Scientist: Which surface of the target, a bacterial ferredoxin, does this antibody Fv cover? These are the sequences.

Target: MKVPVIEASDCILCEVCSEVAPSVFQLSDLGYVEIIEMSNYPENEINEAIKNCPKDCISWKEEPL

Starting binder: VH: QVQLVQSGAEVKKPGSSVKVSCKASGGSILEGIFSWVRQAPGQGLEWMGWIFHVIDDTNYAQKFQGRVIITADESSNTAYMELNSLKSEDTAVYYCAKDLMIYDSSGRLTGYGGLAIWGQGTMVTVSS VL: DIVLTQTPLSLPVSLGDQASISCRSSQSLYRPYVPTQLHWYLQKPGQSPKLLIYKVSNRASGVPDRFSGSGSGTDFTLKISRVEAEDLGVYFCSQRDFDGRITFGAGTKLELK

The predicted pose of the binder on its target:
């Protein structure tokens, strides 16, 4: 199955991903973007976040079953 | 509330370096984004760069790339700005500042605003 | 870098006047989905800058409601409905661009006639 990943070191903290897909991308207490672990990721919202990320920080990764 | 206290004024020769400190209290240097901004006498504000220490990320203004180094030390809860190869036009007040962290009604961090918390400034004078 | 042009550079007023300060960016600050990172600061003589307005129109904590911000794209405005003595000083706009870098306008000095 595929899961979203974020390259935090490339992120400029523009808030696009957390605005587009707030169930998936949230700010931690320290202020960096983290991905909320879940069994079924909403592909349409995540694909929209990928499209709109100004630094291309978000991608899909295949995980072992 | 977070407070930022900076090191004292410095007088430097051209060609030398300066390192200004910014100690945080009432909050951690790991929380959010810290910028350095300078102001030459009678002039406007000029952003130099920021550090997001928890993920070891920095961003510099193009003008200062290669001359400025912004660091932080978790154990002392202090950020630093080092400016190398000083010239007379580097004479300015140097400020550290922290981004506003915006919370929703449940207390969750949802975003950032502008520079909400400022240090008192550090005068750096470069003269021969 | 995005250049912010403030007008006027000097704004003489009488106490009780309405004041309006313009900030124009060299490029649109619009990005889908997110509020625009356009902010306003006041710097009084001998003091550090103070955040007044963040993300175009939101007042920072403790800022009186006589201050308001508006605008979109390239054109932004700070308004003061009734100028008080504590409002005198230099106003700066700032922005954070899509590379995460910050620039400031040159400032507008609000001063008594």
């Amino acid at each position: 199955m595929k899961v979203p990943v974020i390259e935090a070191s490339d992120c400029i903290l523009c808030e696009v991903c957390s605005e587009v897909a707030p169930s998936v991308f949230q700010l931690s207490d320290l202020g960096y973007v983290e991905i909320i672990e879940m069994s079924n990721y909403p592909e349409n919202e995540i694909n929209e976040a990928i499209k709109n990320c100004p630094k291309d920080c978000i991608s899909w990764k295949e995980e072992p079953l | 509330q977070v407070q930022l206290v900076q090191s004292g004024a410095e007088v430097k020769k051209p060609g030398s370096s300066v390192k200004v400190s910014c100690k945080a209290s009432g909050g951690s240097i790991l929380e959010g984004i810290f910028s350095w901004v300078r102001q030459a006498p009678g002039q406007g504000l000029e952003w130099m760069g920021w550090i997001f220490h928890v993920i070891d990320d920095t961003n510099y203004a193009q003008k200062f790339q290669g001359r400025v180094i912004i660091t932080a030390d978790e154990s002392s809860n202090t950020a630093y700005m080092e400016l190398n190869s000083l010239k007379s036009e580097d004479t300015a007040v140097y400020y550290c500042a922290k981004d506003l962290m915006i919370y929703d009604s449940s207390g969750r961090l949802t975003g950032y605003g502008g520079l909400a918390i400022w240090g008192q400034g550090t005068m750096v004078t470069v003269s021969s | 870098d995005i250049v912010l042009t403030q007008t006027p550079l000097s704004l003489p007023v009488s106490l009780g006047d309405q004041a309006s300060i313009s900030c124009r960016s060299s490029q649109s600050l619009y990005r889908p989905y997110v509020p625009t990172q356009l902010h306003w600061y006041l710097q009084k003589p001998g003091q550090s800058p103070k955040l007044l307005i963040y993300k175009v129109s939101n007042r920072a904590s403790g800022v009186p409601d006589r201050f308001s911000g508006s605008g979109s794209g390239t054109d932004f405005t700070l308004k003061i409905s009734r100028v008080e003595a504590e409002d005198l000083g230099v106003y700066f706009c700032s922005q954070r661009d899509f590379d995460g870098r910050i620039t400031f306008g040159a400032g507008t000095k609000l001063e008594l006639k």

Colleague: It covers a cysteine-rich loop and its surroundings. VH lies mainly over Leu13 and the strands and turn from Gln26 to Tyr32, while VL reaches Glu15, Val16, the helical Glu48 and Asn52, and Pro54. Numbering runs sequentially along each chain, and residues without a VH or VL label are the target's. Every structure and outcome here is computed, with no experiment to confirm it.

Scientist: Suppose we change VL Arg31 to Tyr, in CDR-L1. Would that make a poorer binder?

Colleague: No, a better one is predicted, and it becomes the parent sequence, the best so far and the basis for further mutations. Both residues pack against Val16 and Pro54 and hydrogen-bond to the Asn52 backbone. The partners are unchanged, but a flat ring may suit those nonpolar side chains better than a flexible, charged arginine.

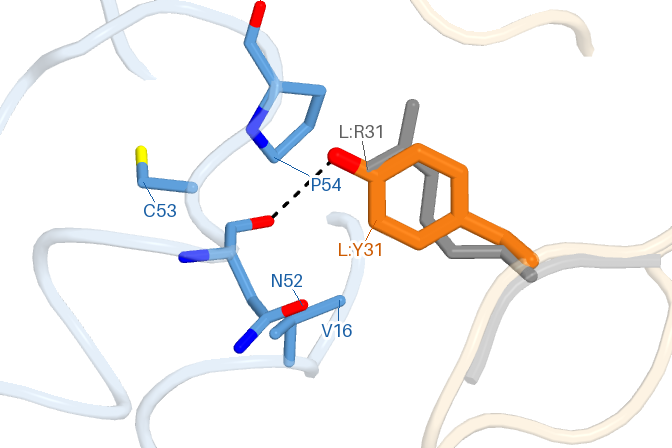
VL Arg31 to Tyr beside Val16, Asn52 and Pro54, with the old side chain gray, the new one orange and target residues blue. Only one of the repeated predictions is pictured each time, with dashes for its possible hydrogen bonds; the text follows the consensus of the predictions, so the two can differ.

Scientist: Is binding gained or reduced with VH Phe34 to Tyr, in CDR-H1?

Colleague: Neither; predicted binding is about unchanged, so Phe stays. Neither ring makes steady contact with the target, which presumably leaves the added hydroxyl nothing to contribute.

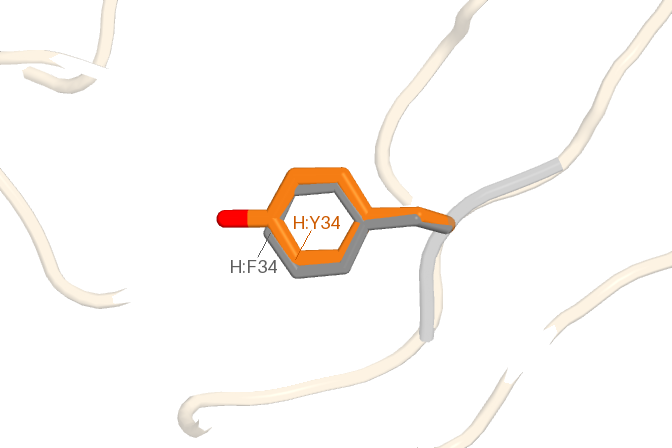
VH Phe34 to Tyr, with no target residue close enough to draw.

Scientist: Will VH Ile55 to Val, in CDR-H2, let the binder engage the target more strongly?

Colleague: Yes, more strongly in the prediction, and Val joins the parent sequence. It is one carbon smaller but rests against the same Ala8 and Tyr32, so the contacts don't explain the gain.

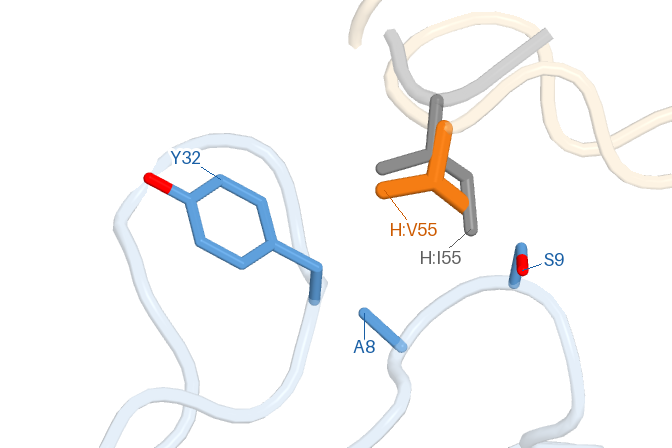
VH Ile55 to Val near Ala8, Ser9 and Tyr32.

Scientist: Tell me whether VH Tyr112 to Arg, in CDR-H3, improves affinity.

Colleague: No, predicted affinity is steady, and we keep Tyr. The tyrosine lies against Leu13 and Gly31 and hydrogen-bonds to the Gly31 backbone. Arginine gives up Gly31 but still covers Leu13 and bonds to the Ile12 backbone, which may compensate. A hydrogen bond from the binder's main chain to Glu15 persists.

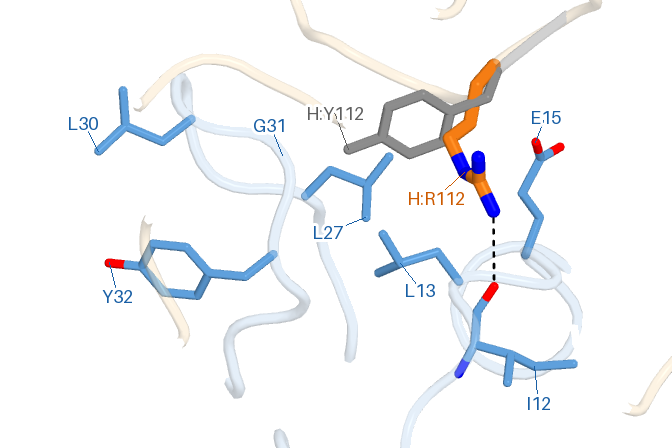
VH Tyr112 to Arg among Ile12, Leu13, Glu15 and Gly31.

Scientist: What happens to binding in the VH Glu31 to Gln mutant, in CDR-H1?

Colleague: It likely stays put, so the parent sequence stands. Both side chains lean on Leu30. The neutral amide adds a hydrogen bond to the Asp29 backbone, perhaps worth little because water can satisfy the same groups.

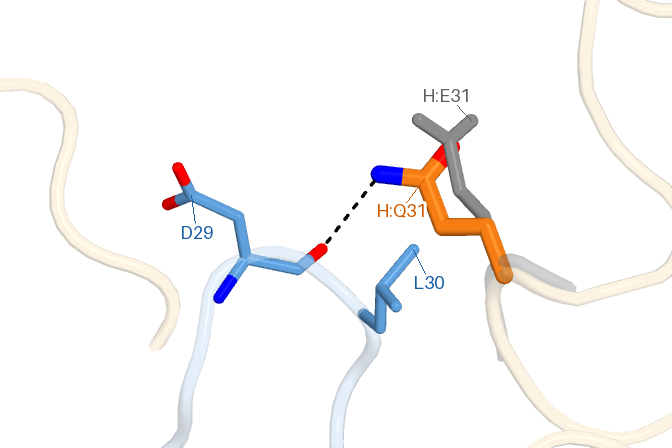
VH Glu31 to Gln beside Asp29 and Leu30.

Scientist: Suppose VL Phe98 to Ser were present, in CDR-L3. Would binding suffer?

Colleague: Yes, the model makes it a far poorer binder, and Phe stays. In the parent sequence the ring packs against Cys14 and Pro54, whereas serine only grazes Ile12, Pro54 and Lys55. A small polar group probably leaves that nonpolar patch uncovered.

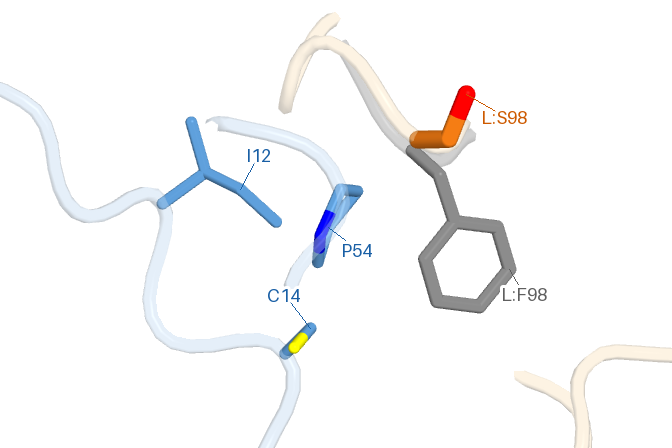
VL Phe98 to Ser near Ile12, Cys14 and Pro54.

Scientist: Do we gain or lose binding with VH Arg108 to Met, in CDR-H3?

Colleague: We lose it, by the prediction, so Arg is retained. Arginine hydrogen-bonds to Gln26, on a target strand. Methionine has no side-chain donor and hardly reaches that residue, so the missing polar contact is a plausible cause.

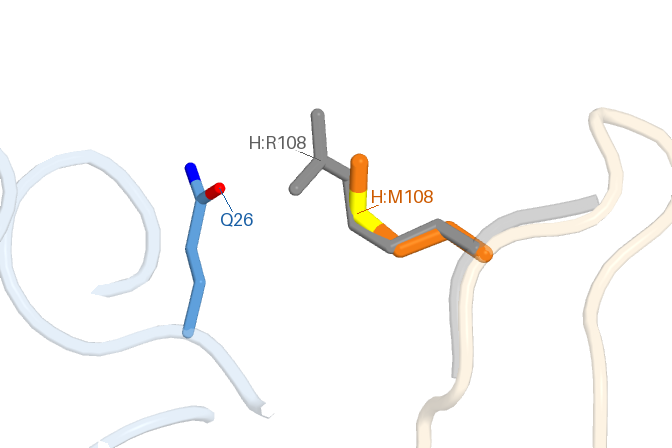
VH Arg108 to Met beside Gln26.

Scientist: Will VL Tyr33 to Leu, in CDR-L1, give a stronger hold?

Colleague: No, a far weaker one is predicted, and it is dropped. Tyrosine spans the helical Val20, Glu48 and Asn52 and hydrogen-bonds to Glu48. Leucine, shorter and without a hydroxyl, meets only Val16 and Asn52. Its neighbors change too: VL Tyr31 loses Val16 and its Asn52 bond, VL Val34 trades Glu15 for Cys14, and VL Pro35 picks up Glu15. That suggests the loop sits differently.

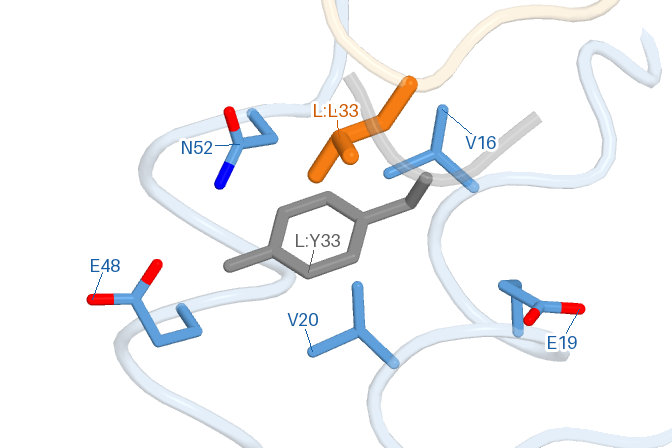
VL Tyr33 to Leu among Val16, Val20, Glu48 and Asn52.

Scientist: Does VL Tyr33 to Trp improve affinity?

Colleague: No, predicted affinity drops sharply, so Tyr remains. Tryptophan settles against Glu19 and Val20, abandoning Glu48 and Asn52, and VH Glu31 comes off Leu30. Being aromatic seems insufficient; the site may need tyrosine's shape and the hydroxyl at its tip.

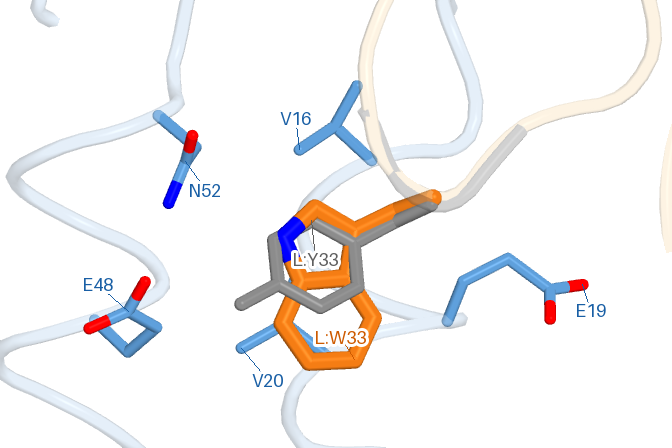
VL Tyr33 to Trp among Glu19, Val20, Glu48 and Asn52.

Scientist: How does binding respond to VL Tyr31 to Met?

Colleague: It likely goes down, and we keep Tyr. Methionine touches Cys14 and Val16 but loses Pro54 and the bond to the Asn52 backbone. VL Phe98 also leaves Cys14 and Pro54, and VH Arg108 loses its Gln26 bond. The tyrosine may therefore help position other contacts besides making its own.

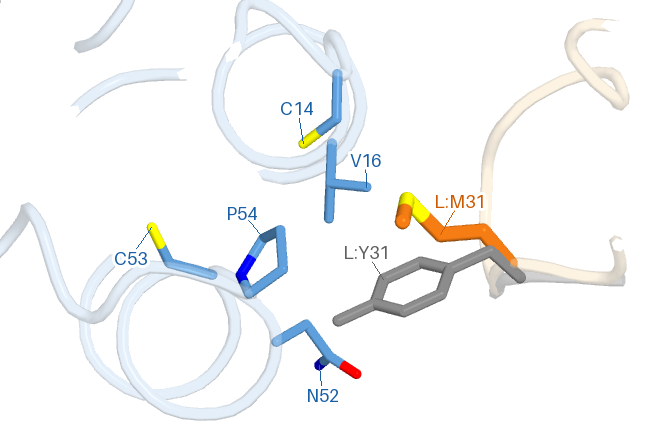
VL Tyr31 to Met near Cys14, Val16, Asn52 and Pro54.

Scientist: Suppose we change VL Val34 to Leu, also in CDR-L1. Is that a poorer binder?

Colleague: Yes, a much poorer one in the prediction, so Val stays. Both sit against Glu15 and Val16, but VL Arg96 loses its hydrogen bond to the Ile12 backbone. The longer side chain might crowd a snug site, though the local contacts don't account for so large a drop.

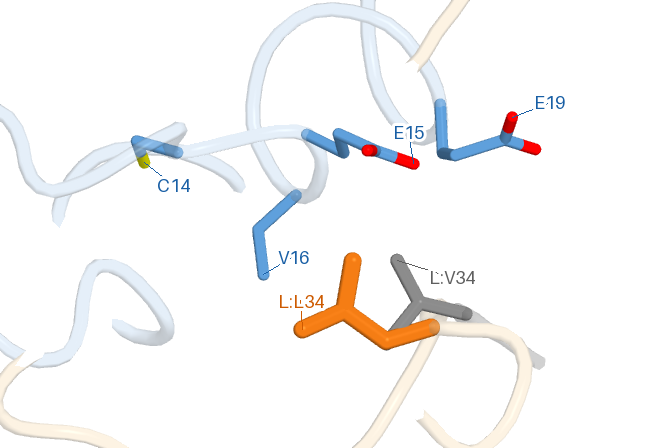
VL Val34 to Leu beside Glu15 and Val16.

Scientist: Is binding gained or reduced with VL Tyr33 to Thr?

Colleague: Greatly reduced, the model says, and the parent sequence is unchanged. Threonine has a hydroxyl but is apparently too short to carry it to Glu48, and it just brushes Glu19 and Val20. VL Tyr31 shifts from Pro54 toward Asn52, and VH Glu31 loses Leu30. New packing of VL Pro35 on Glu19 and VH Tyr112 on Leu27 doesn't make up for it.

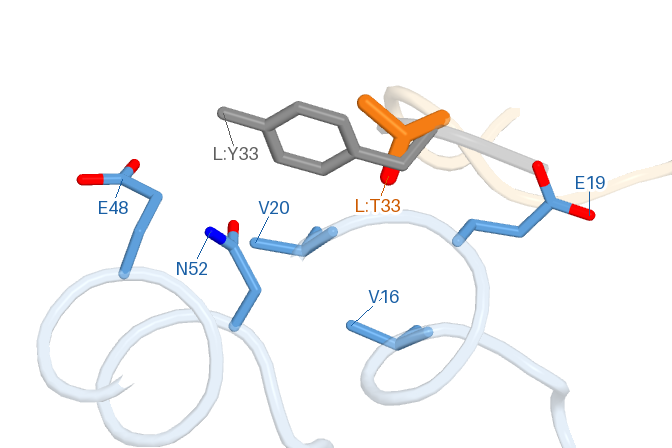
VL Tyr33 to Thr near Glu19, Val20 and Glu48.

Scientist: Will VH Val55 to Phe make the binder engage more strongly?

Colleague: No, about as strongly in the model, so Val is kept. The ring meets the same Ala8 and Tyr32, while VH Glu31 slips off Leu30. Since this much bulk is tolerated, smaller size alone is unlikely to explain valine's advantage over isoleucine.

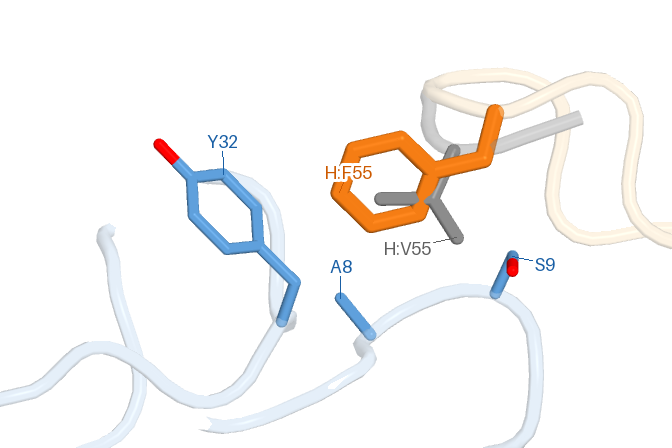
VH Val55 to Phe near Ala8, Ser9 and Tyr32.

Scientist: I'd like to know whether VL Tyr31 to Ile improves affinity.

Colleague: No, computed affinity drops, and Tyr stays. Isoleucine scarcely touches Val16 and loses both Pro54 and the Asn52 bond. As with methionine, VL Phe98 comes away from Cys14 and Pro54. Hydrophobicity alone seems unable to replace tyrosine's reach and hydrogen bonding.

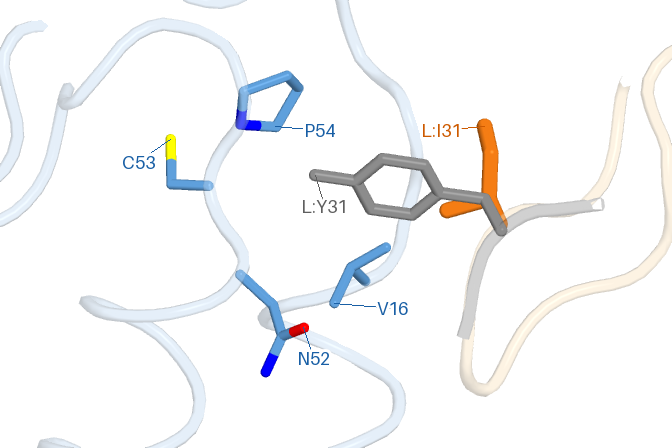
VL Tyr31 to Ile near Val16, Asn52 and Pro54.

Scientist: What happens to binding with VH Leu109 to Ile, in CDR-H3?

Colleague: It likely holds level, so we keep Leu. Both isomers pack against Leu27, and isoleucine also meets Asp29. A nonpolar group probably gains little from touching an acidic residue.

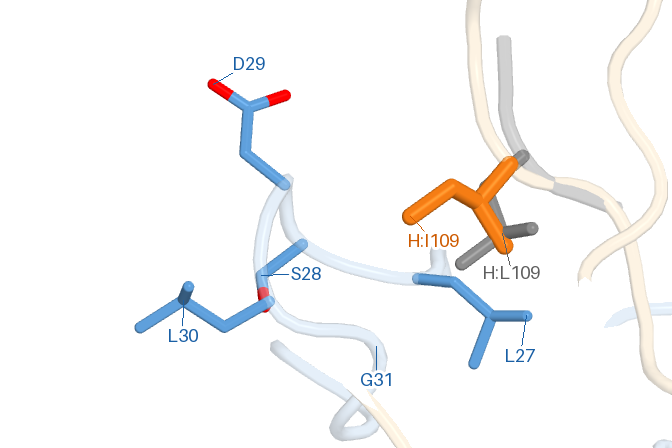
VH Leu109 to Ile beside Leu27 and Asp29.

Scientist: Suppose the binder carries VL Asp99 to Ile, in CDR-L3. Would it bind less well?

Colleague: No, it is predicted to be about as good as before, and Asp remains. The salt bridge to the target's Lys55 disappears, and isoleucine merely skims Ile12. That charge pair may be worth little more than the cost of pulling its partners from water.

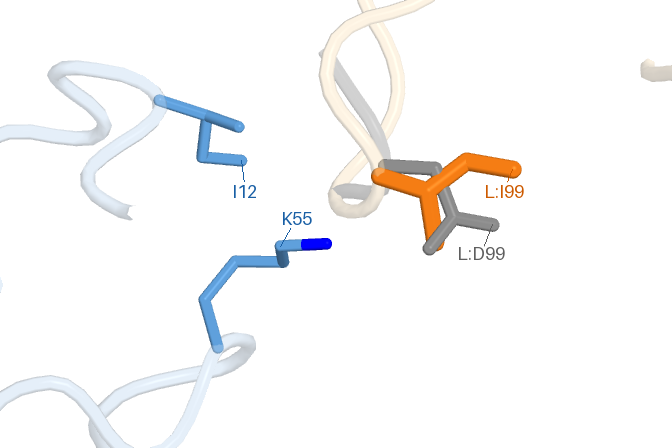
VL Asp99 to Ile near the target's Ile12 and Lys55.

Scientist: Is binding gained or reduced with VH Tyr112 to Ala?

Colleague: Reduced, in the prediction, so Tyr is retained. Alanine keeps the main-chain bond to Glu15 but loses Leu13 and Gly31. VH Phe52 moves from Leu13 to Ile12 as VL Arg96 takes up Leu13, while VH Val55 loses Ala8 and VL Tyr33 its packing on Glu48. Given that arginine is tolerated, this position seems to need a long side chain that covers Leu13 and bonds to nearby backbone.

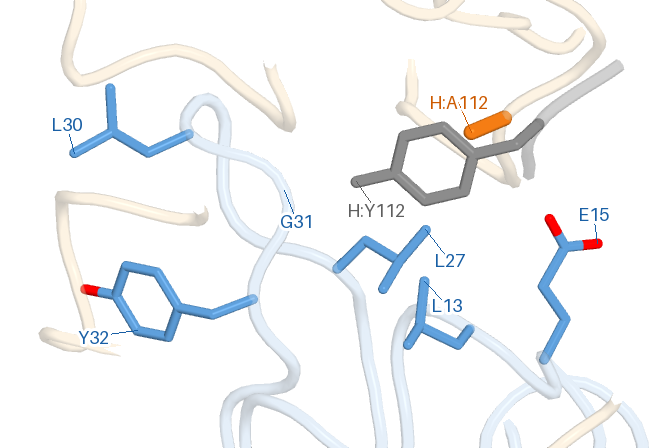
VH Tyr112 to Ala near Leu13, Glu15 and Gly31.

Scientist: Will VL Gln37 to Arg, in CDR-L1, let the binder engage more strongly?

Colleague: Yes, more strongly by the prediction, and it enters the parent sequence. Glutamine only grazes Glu15, while the longer arginine packs against Cys14, although VH Asp57 loses touch with Ser9. The added packing may explain the gain. Positive charge could also suit this acidic target, but no salt bridge from the new arginine appears.

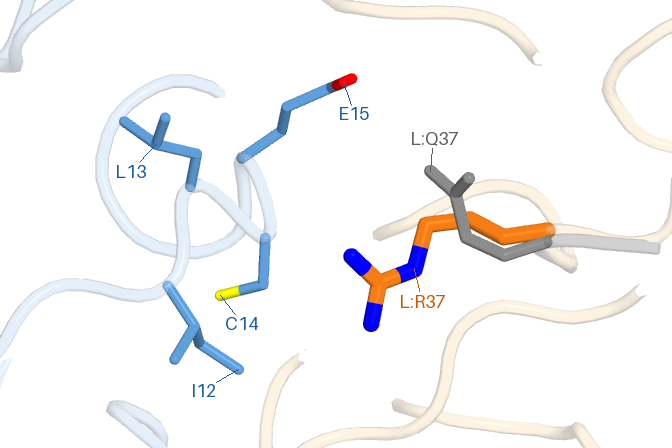
VL Gln37 to Arg beside Cys14 and Glu15.

Scientist: Which design comes out best overall?

Colleague: The one combining VL Arg31 to Tyr, VH Ile55 to Val and VL Gln37 to Arg. It is predicted to bind far better than the start, with a confidently modelled interface.

Its sequence is: VH: QVQLVQSGAEVKKPGSSVKVSCKASGGSILEGIFSWVRQAPGQGLEWMGWIFHVVDDTNYAQKFQGRVIITADESSNTAYMELNSLKSEDTAVYYCAKDLMIYDSSGRLTGYGGLAIWGQGTMVTVSS VL: DIVLTQTPLSLPVSLGDQASISCRSSQSLYYPYVPTRLHWYLQKPGQSPKLLIYKVSNRASGVPDRFSGSGSGTDFTLKISRVEAEDLGVYFCSQRDFDGRITFGAGTKLELK

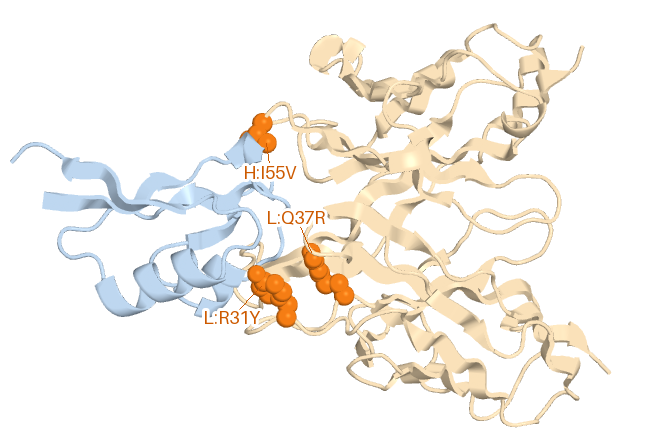
The whole final complex, with the target pale blue, the binder pale orange and side chains that differ from the start as orange spheres.

Scientist: So what does this target want from a binder?

Colleague: The predictions favor a close fit by VL over the cysteine-rich loop and adjoining helices. That means VL Tyr33 reaching Glu48, VL Tyr31 across Val16 and Pro54, VL Phe98 on Cys14 and Pro54, a compact VL Val34, and a long VL Arg37 reaching Cys14.

On VH, they favor Tyr or Arg at 112 to cover Leu13, and Val or Phe at 55 against Ala8 and Tyr32. Arg is preferred to Met at VH 108, though its Gln26 bond is not a steady feature of the final model. VH Phe52, VH Val54 and VL Lys55, which pairs with Glu15, also line the interface but are untested.

VH 31, 34 and 109 and VL 99 tolerate the mutations tried without a predicted gain. What the predictions disfavor is replacing either of those VL tyrosines, even with another ring at VL 33, enlarging VL Val34, or cutting VL Phe98 or VH Tyr112 down to a small side chain.